# Mutating a nanobody against cytidine deaminase

The target is a cytidine deaminase from the Terrabacteria group: MTNLEHALLARKRAYAPYSKFLVGASIELKDGTHIYGANIENGSYGLSNCAERSALFSLLSQGYNKEDIISITIVGDTKNPISPCGACRQVMYELVPKNAKIYLSNLNGETKELTTSELLPYGFDLDEDSL

The starting binder is a 124-residue nanobody: QVQLVETGGGLVQPGGSLRLSCAASGFLFEYIYMGWARQVPGKGLEWVSYISDDDTTKYQSSVKGRFTISRDNAKSTVYLQMNSLKPEDTAVYYCARIRLTDGDDPDDLEFAYWGQGTQVTVSS

Predicted structure:
Amino acid sequence: MTNLEHALLARKRAYAPYSKFLVGASIELKDGTHIYGANIENGSYGLSNCAERSALFSLLSQGYNKEDIISITIVGDTKNPISPCGACRQVMYELVPKNAKIYLSNLNGETKELTTSELLPYGFDLDEDSL
Amino acid sequence: QVQLVETGGGLVQPGGSLRLSCAASGFLFEYIYMGWARQVPGKGLEWVSYISDDDTTKYQSSVKGRFTISRDNAKSTVYLQMNSLKPEDTAVYYCARIRLTDGDDPDDLEFAYWGQGTQVTVSS
């Protein structure tokens, strides 16, 4: 299965009763394992969780090593390749290795390939500041 | 690059049947909701039916029990079987990609891409 096919399967797991906007994410690990995430909406907007965060939180909570991530693929039904919100860009900036690929896709077969630095230029890094 | 081509329209007597077809290309058809809308003369565009990626169907009340939507993912084609046709079914029928929005109102469908339409005329 391709990375996009994995993300499309993950998208089917979305819980989006309010917006009906379904997003899927799949994290590819060095050993060929894929970790799925989908967006999970809540009636209280601030409690909603995006697909990419769902996948990344699951990966770490299941005890996988984030340094084993080689790619993350995100897919939604958007005109252009899906664009993560700022909060999700910051989460990916911290958790996705700098050498890993981020694939942003839509259902028209269009894909944008980025790194974390391209997705969030001059991102926040708590360890960068020595006080 | 997204293309939707409707066929199967024509002139039919009341009580007759027609089957519309919509050939789709340029997108991941098996993962997309598909639907039909119609432009009735002198009225606005109204939705007719839609089918989800898992074959769940919905129908406007005026056509329920008479029309059947279906899809063939291998052919990237959606169909509308129209039975027991009435003069009020006369319209240009459009195939569309559907996205549900808001979730508050089943009539809040986003029709992102449209075909050119096919004329259906129900007349004596």

The site spans a target helix (Leu4, Leu8, Arg11, Lys12) and loops around Lys20, Asp77 and Leu107. At the start, the binder's CDR1 loop sets Leu28 and Ile32 against target Leu107, and Tyr31 against target Leu8 and Lys12. In CDR3, Arg97 forms a salt bridge with target Asp77 and a hydrogen bond to target Asn108, while Leu100 rests on target Lys20.

Numbering is sequential along each chain, not by an antibody scheme, and residues belong to the binder unless marked as the target's. All structures here are predicted, and the binding outcomes are computed from them rather than measured. Each design mutates the parent sequence, meaning the best one so far.

1. Mutating Arg99 to Tyr, Asp102 to Leu and Gly103 to Trp is predicted to impair binding. The original residues only graze the target: Arg99 at Asp77, Asp102 at Tyr18, and Gly103 at Pro17 and Lys20. The mutant cannot be placed reliably, so contacts cannot explain the loss. The starting sequence remains the parent.

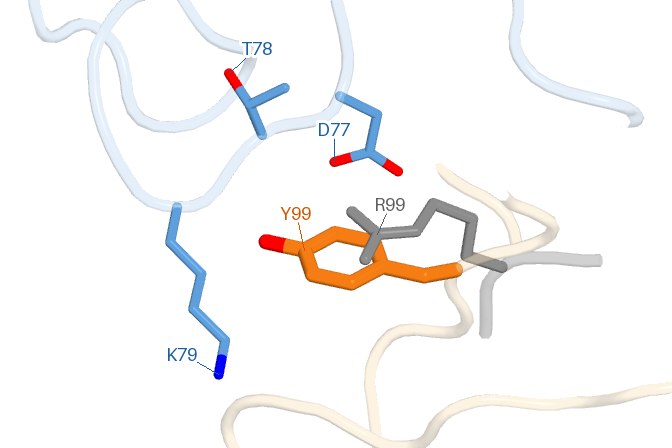
Arg99 to Tyr near target Asp77, Thr78 and Lys79, with the old side chain gray, the new one orange and target residues blue. The close-ups each come from a single predicted structure, whose polar contacts are dashed; the discussion ignores those that don't recur across predictions.

2. Mutating Leu28 to Phe and Ile32 to Val is predicted to improve binding. Phe28 keeps leucine's packing and main-chain hydrogen bond with target Leu107 and also reaches target Leu4, Leu8 and Gly109, while Val32 nearly loses touch with target Leu107. Elsewhere, Tyr31 gains a backbone hydrogen bond to target Arg11, and Arg99 and Asp104 gain salt bridges to target Asp77 and Lys20, respectively. The ring plausibly fills this hydrophobic patch better, although neither mutation is tested alone. Both enter the parent sequence.

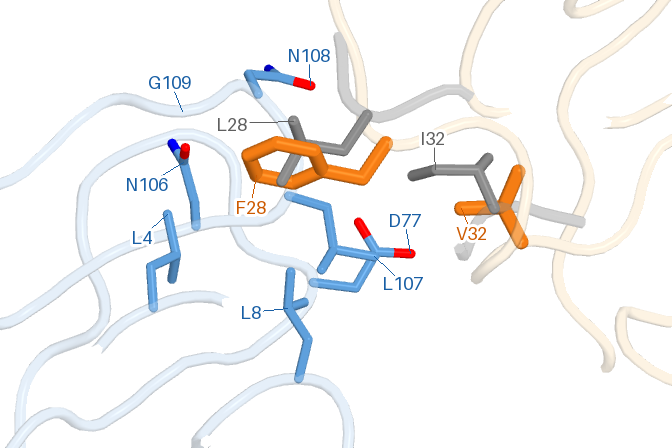
Leu28 to Phe and Ile32 to Val, with target Leu4, Leu8, Leu107 and Gly109.

3. The combination of Gly26 to Val, Tyr31 to Phe and Tyr113 to Phe is predicted to impair binding. Positions 26 and 113 lose their faint contact with target Asn108, while Phe31 still lies against target Leu8 and Lys12 but lacks the bond to target Arg11. The binder shifts and gains some packing, but loses the Phe28 main-chain bond and the Asp104 salt bridge. Those losses may outweigh the gains, and the parent sequence stays.

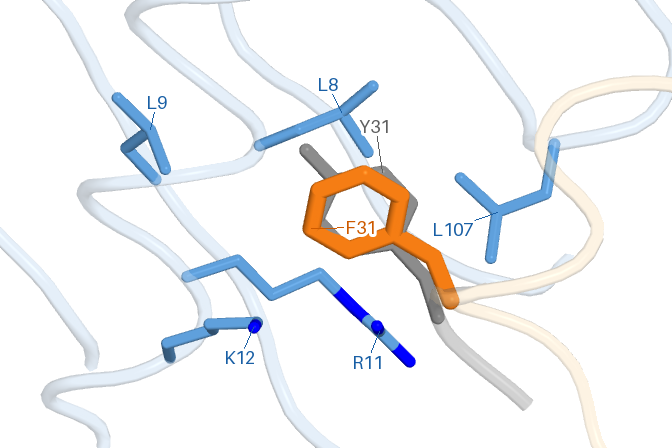
Tyr31 to Phe beside target Leu8, Arg11 and Lys12.

4. With Leu100 to Tyr, Asp104 to Gly and Asp105 to Gly, binding is predicted to improve. Tyr100 settles against target Lys20, which leucine only brushes in the parent, and both glycines lightly touch target Tyr18 and Ser19. Asp102 now meets target Phe21, and Pro106 meets target Lys20. The salt bridges from positions 99 and 104 disappear, so closer packing appears to compensate, perhaps helped by the flexibility of glycine. All three mutations are carried forward.

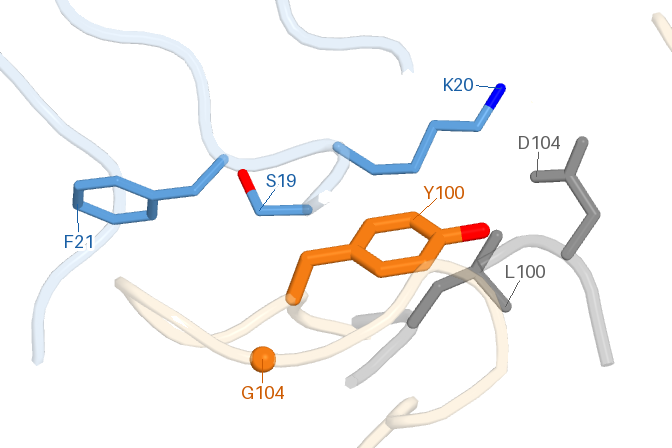
Leu100 to Tyr and Asp104 to Gly near target Ser19, Lys20 and Phe21, with the old binder laid onto the new pose.

5. Pairing Tyr31 to Gln with Arg99 to Asn is predicted to impair binding severely. In the parent, Tyr31 covers target Leu8 and Lys12, and Arg99 lies along target Asp77 and Lys79. Smaller polar side chains may cover these surfaces poorly, but the mutant yields no trustworthy arrangement in which to check. Neither mutation is kept.

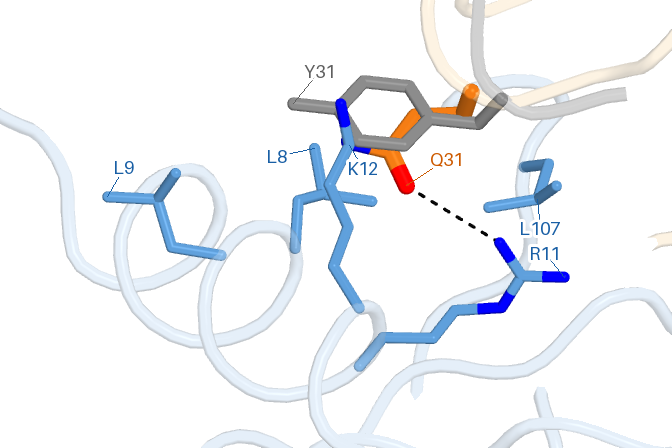
Tyr31 to Gln beside target Leu8, Arg11 and Lys12.

6. The single mutation Asp102 to Ile is predicted to impair binding. Both side chains rest on target Phe21, so the contacts leave the difference unexplained. An aromatic neighbor evidently does not guarantee that a hydrophobic replacement helps. Asp102 stays.

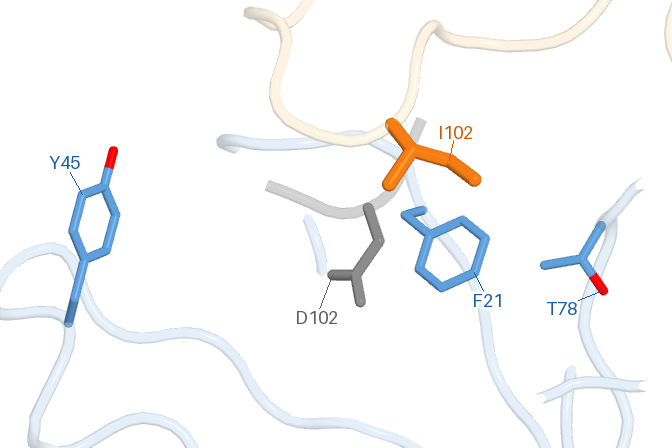
Asp102 to Ile with target Phe21, Tyr45 and Thr78.

7. Together, Phe28 to Tyr and Gly104 to Thr are predicted to impair binding greatly. Tyr28 retains all of phenylalanine's contacts, whereas Thr104 loses the light touch on target Tyr18 and Ser19. Arg99, Asp102 and Pro106 also lose their packing on target Asp77, Phe21 and Lys20, respectively. This suggests that a branched residue at 104 disturbs CDR3, although a hydroxyl in the leucine patch could also be costly. The parent sequence is unchanged.

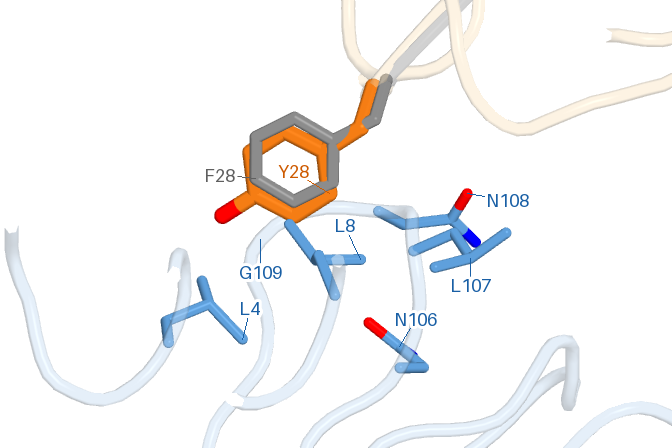
Phe28 to Tyr among target Leu4, Leu8, Leu107 and Gly109.

8. The single mutation Ile98 to Leu is predicted to improve binding. Either residue makes only marginal contact with target Asp77, and a hydrogen bond from Tyr113 to target Asn108 is lost, so the contacts do not account for the gain. The different branching may suit the loop's own conformation. Leu98 joins the parent sequence.

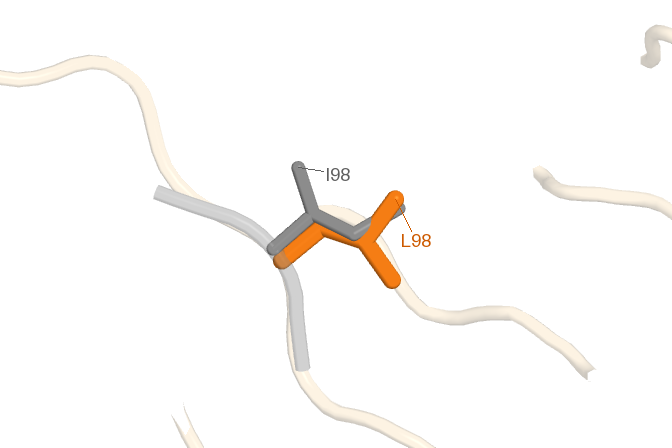
Ile98 to Leu, with no target residue close enough to be drawn.

9. A design carrying Asp102 to Pro and Gly105 to Asp is predicted to impair binding. Pro102 still meets target Phe21, but Asp105 gives up glycine's slight contact with target Tyr18 and Ser19. Both mutations restrict the backbone, which might hinder the loop's fit. Neither is retained.

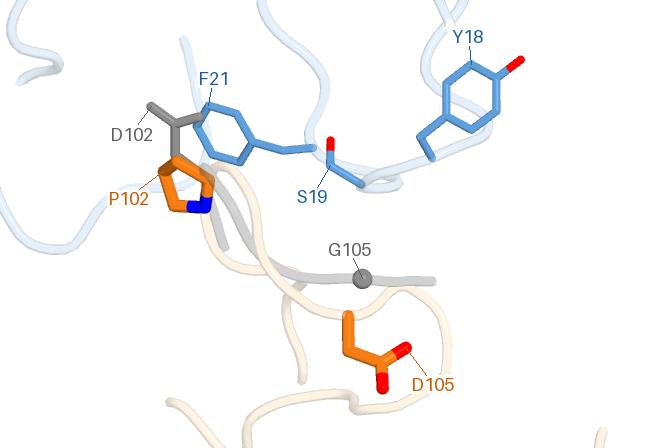
Asp102 to Pro and Gly105 to Asp near target Tyr18, Ser19 and Phe21.

10. Changing Tyr100 to Leu is predicted to impair binding sharply. Leucine still lies against target Lys20, but Asp102 loses its packing on target Phe21, and Pro106 on target Tyr18 and Lys20. The return of the Tyr113 hydrogen bond does not compensate. This reversal isolates one mutation from design 4 and suggests that tyrosine helps seat the surrounding loop. Tyr100 stays.

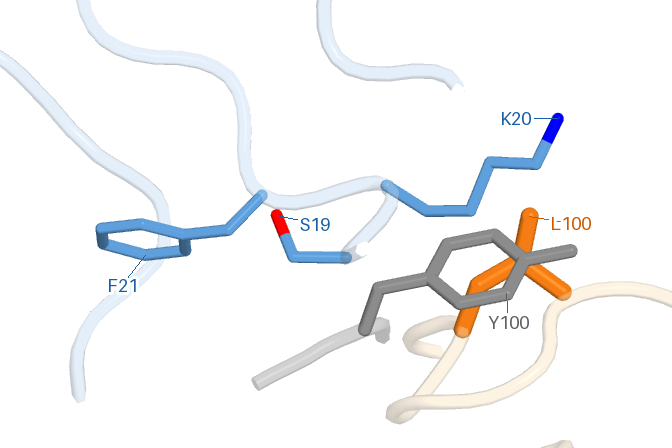
Tyr100 to Leu beside target Ser19, Lys20 and Phe21.

11. Combining Phe28 to Leu, Tyr31 to Phe and Gly105 to Ser is predicted to impair binding severely. Leu28 holds only target Leu107, Phe31 holds only target Leu8, and Ser105 makes no lasting contact. The binder moves, pairing Asp53 with target Lys12 and bringing Tyr100 against target Leu22, but Asp102 and Pro106 lose their packing. The shrunken footprint at 28 mirrors design 2, though any of the mutations could contribute. The parent sequence stands.

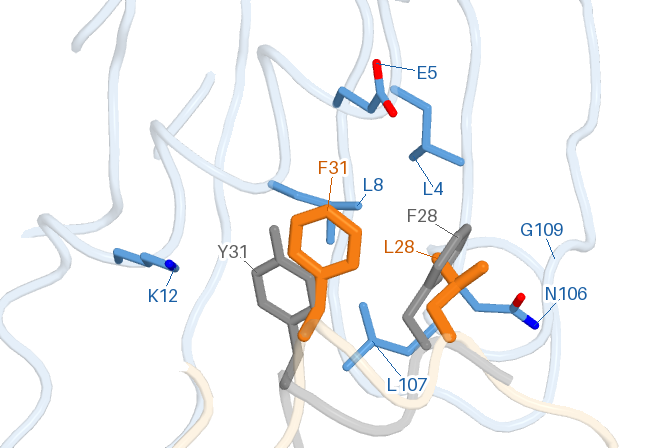
Phe28 to Leu and Tyr31 to Phe, with target Leu4, Leu8, Lys12 and Leu107.

12. On its own, Arg99 to Tyr is predicted to impair binding greatly. Arginine lies against target Asp77 in the parent, whereas the mutant has no dependable placement. A long, positive side chain probably suits this acidic neighbor even without a salt bridge. Arg99 is retained.

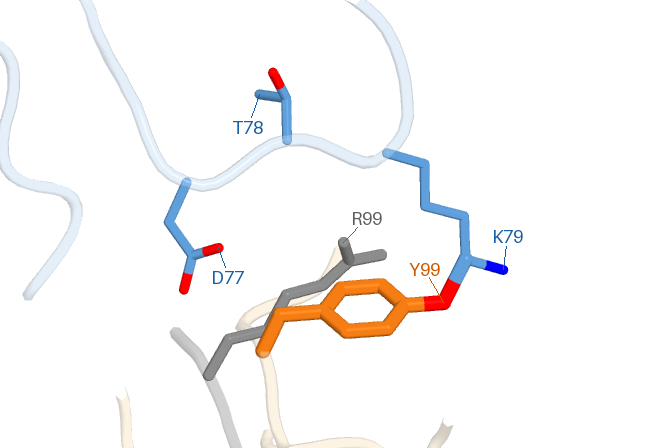
Arg99 to Tyr near target Asp77, Thr78 and Lys79.

13. Mutating Tyr100 to Thr and Thr101 to Asn is predicted to impair binding sharply. Thr100 scarcely reaches target Lys20, and position 101 trades glancing contact with target Ser19 and Phe21 for an equally faint one with target Leu22. The binder repositions, bringing Asp108 against target Lys20 while Arg99, Asp102 and Pro106 each lose packing. Removal of the ring is a likely cause, given design 10. Neither mutation is kept.

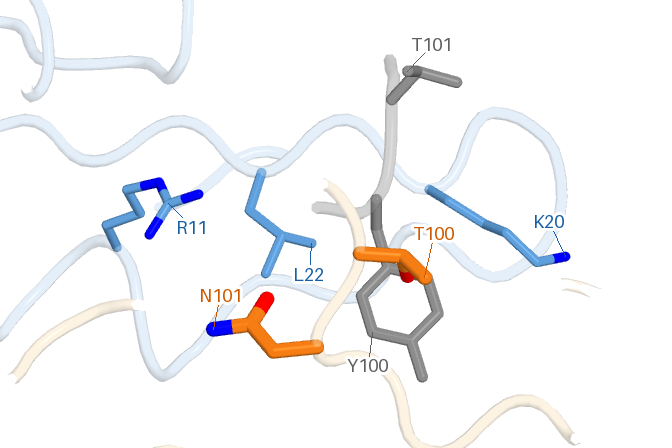
Tyr100 to Thr and Thr101 to Asn near target Arg11, Lys20 and Leu22, with the old binder laid onto the new pose.

14. With Asp102 to Ser and Pro106 to Ala, predicted binding is essentially unchanged. Ser102 preserves the contact with target Phe21. Ala106 still meets target Lys20 and replaces proline's packing on target Tyr18 with a hydrogen bond between main chains, while Tyr113 regains its bond to target Asn108. In this pairing, neither the charge at 102 nor the ring at 106 seems essential. The parent sequence stays as it is.

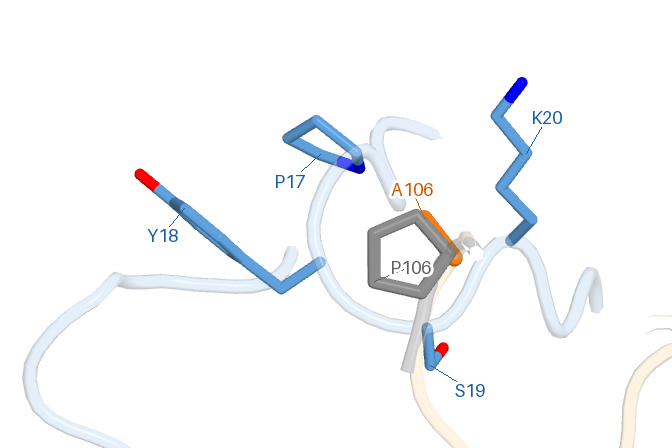
Pro106 to Ala beside target Pro17, Tyr18, Ser19 and Lys20.

15. Changing Arg99 to Gly is predicted to impair binding severely. Packing on target Asp77 dwindles to a touch and Asp102 loses target Phe21, although the Tyr113 hydrogen bond returns. Since both bulky tyrosine and tiny glycine fare poorly, arginine's combination of reach and charge probably matters. Arg99 remains.

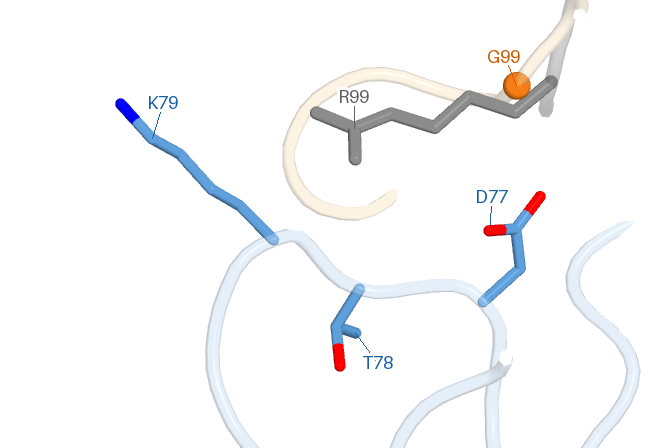
Arg99 to Gly near target Asp77, Thr78 and Lys79.

16. A design with Tyr100 to Glu, Asp102 to Ile and Pro106 to Leu is predicted to impair binding greatly. Glu100 lies against target Lys20 without forming a salt bridge, despite their opposite charges. Ile102 loses target Phe21, and Leu106 leaves target Tyr18 and only skims target Lys20. The loop seems less well seated, though the blame cannot be divided among the mutations. None is carried forward.

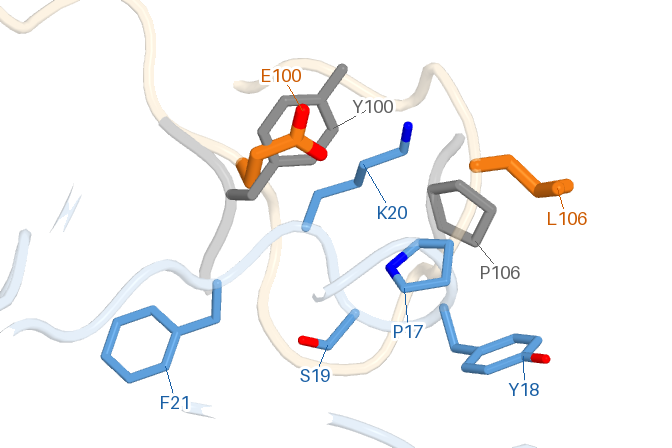
Tyr100 to Glu and Pro106 to Leu, with target Tyr18, Lys20 and Phe21.

The best overall is design 8, which is predicted to bind far better than the start, with moderate confidence in its modelled interface. It carries Leu28 to Phe, Ile32 to Val, Ile98 to Leu, Leu100 to Tyr, Asp104 to Gly and Asp105 to Gly.

Its sequence is: QVQLVETGGGLVQPGGSLRLSCAASGFFFEYVYMGWARQVPGKGLEWVSYISDDDTTKYQSSVKGRFTISRDNAKSTVYLQMNSLKPEDTAVYYCARLRYTDGGGPDDLEFAYWGQGTQVTVSS

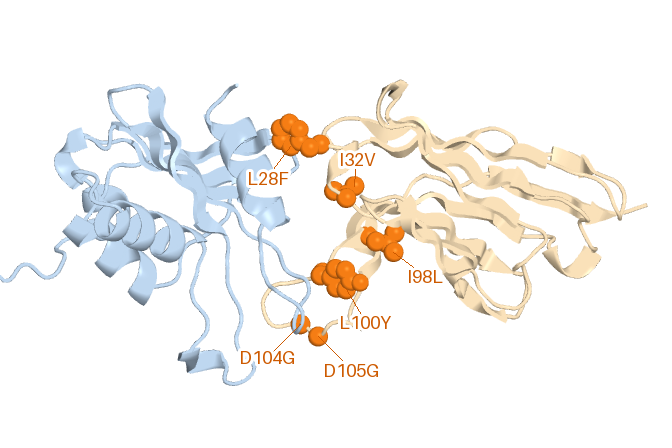
The final complex, with the target pale blue, the binder pale orange and side chains that differ from the start as orange spheres.

Against this target, the predictions favor aromatic residues in CDR1: Phe28 in the patch formed by target Leu4, Leu8, Leu107 and Gly109, and Tyr31 across target Leu8 and Lys12. Both preferences rest on combined mutations. Near target Asp77 they favor positive side chains, with Arg99 supported by single mutations and the unmutated Arg97 supplying a salt bridge.

Along the target loop from Tyr18 to Phe21, they favor Tyr100, a small polar residue at 102, a compact one at 106 and, less certainly, glycines at 104 and 105. Leucine is preferred to isoleucine at 98, for reasons the contacts do not show. The predictions argue against replacing Arg99, removing the ring at 100, making 102 hydrophobic or enlarging the two glycines.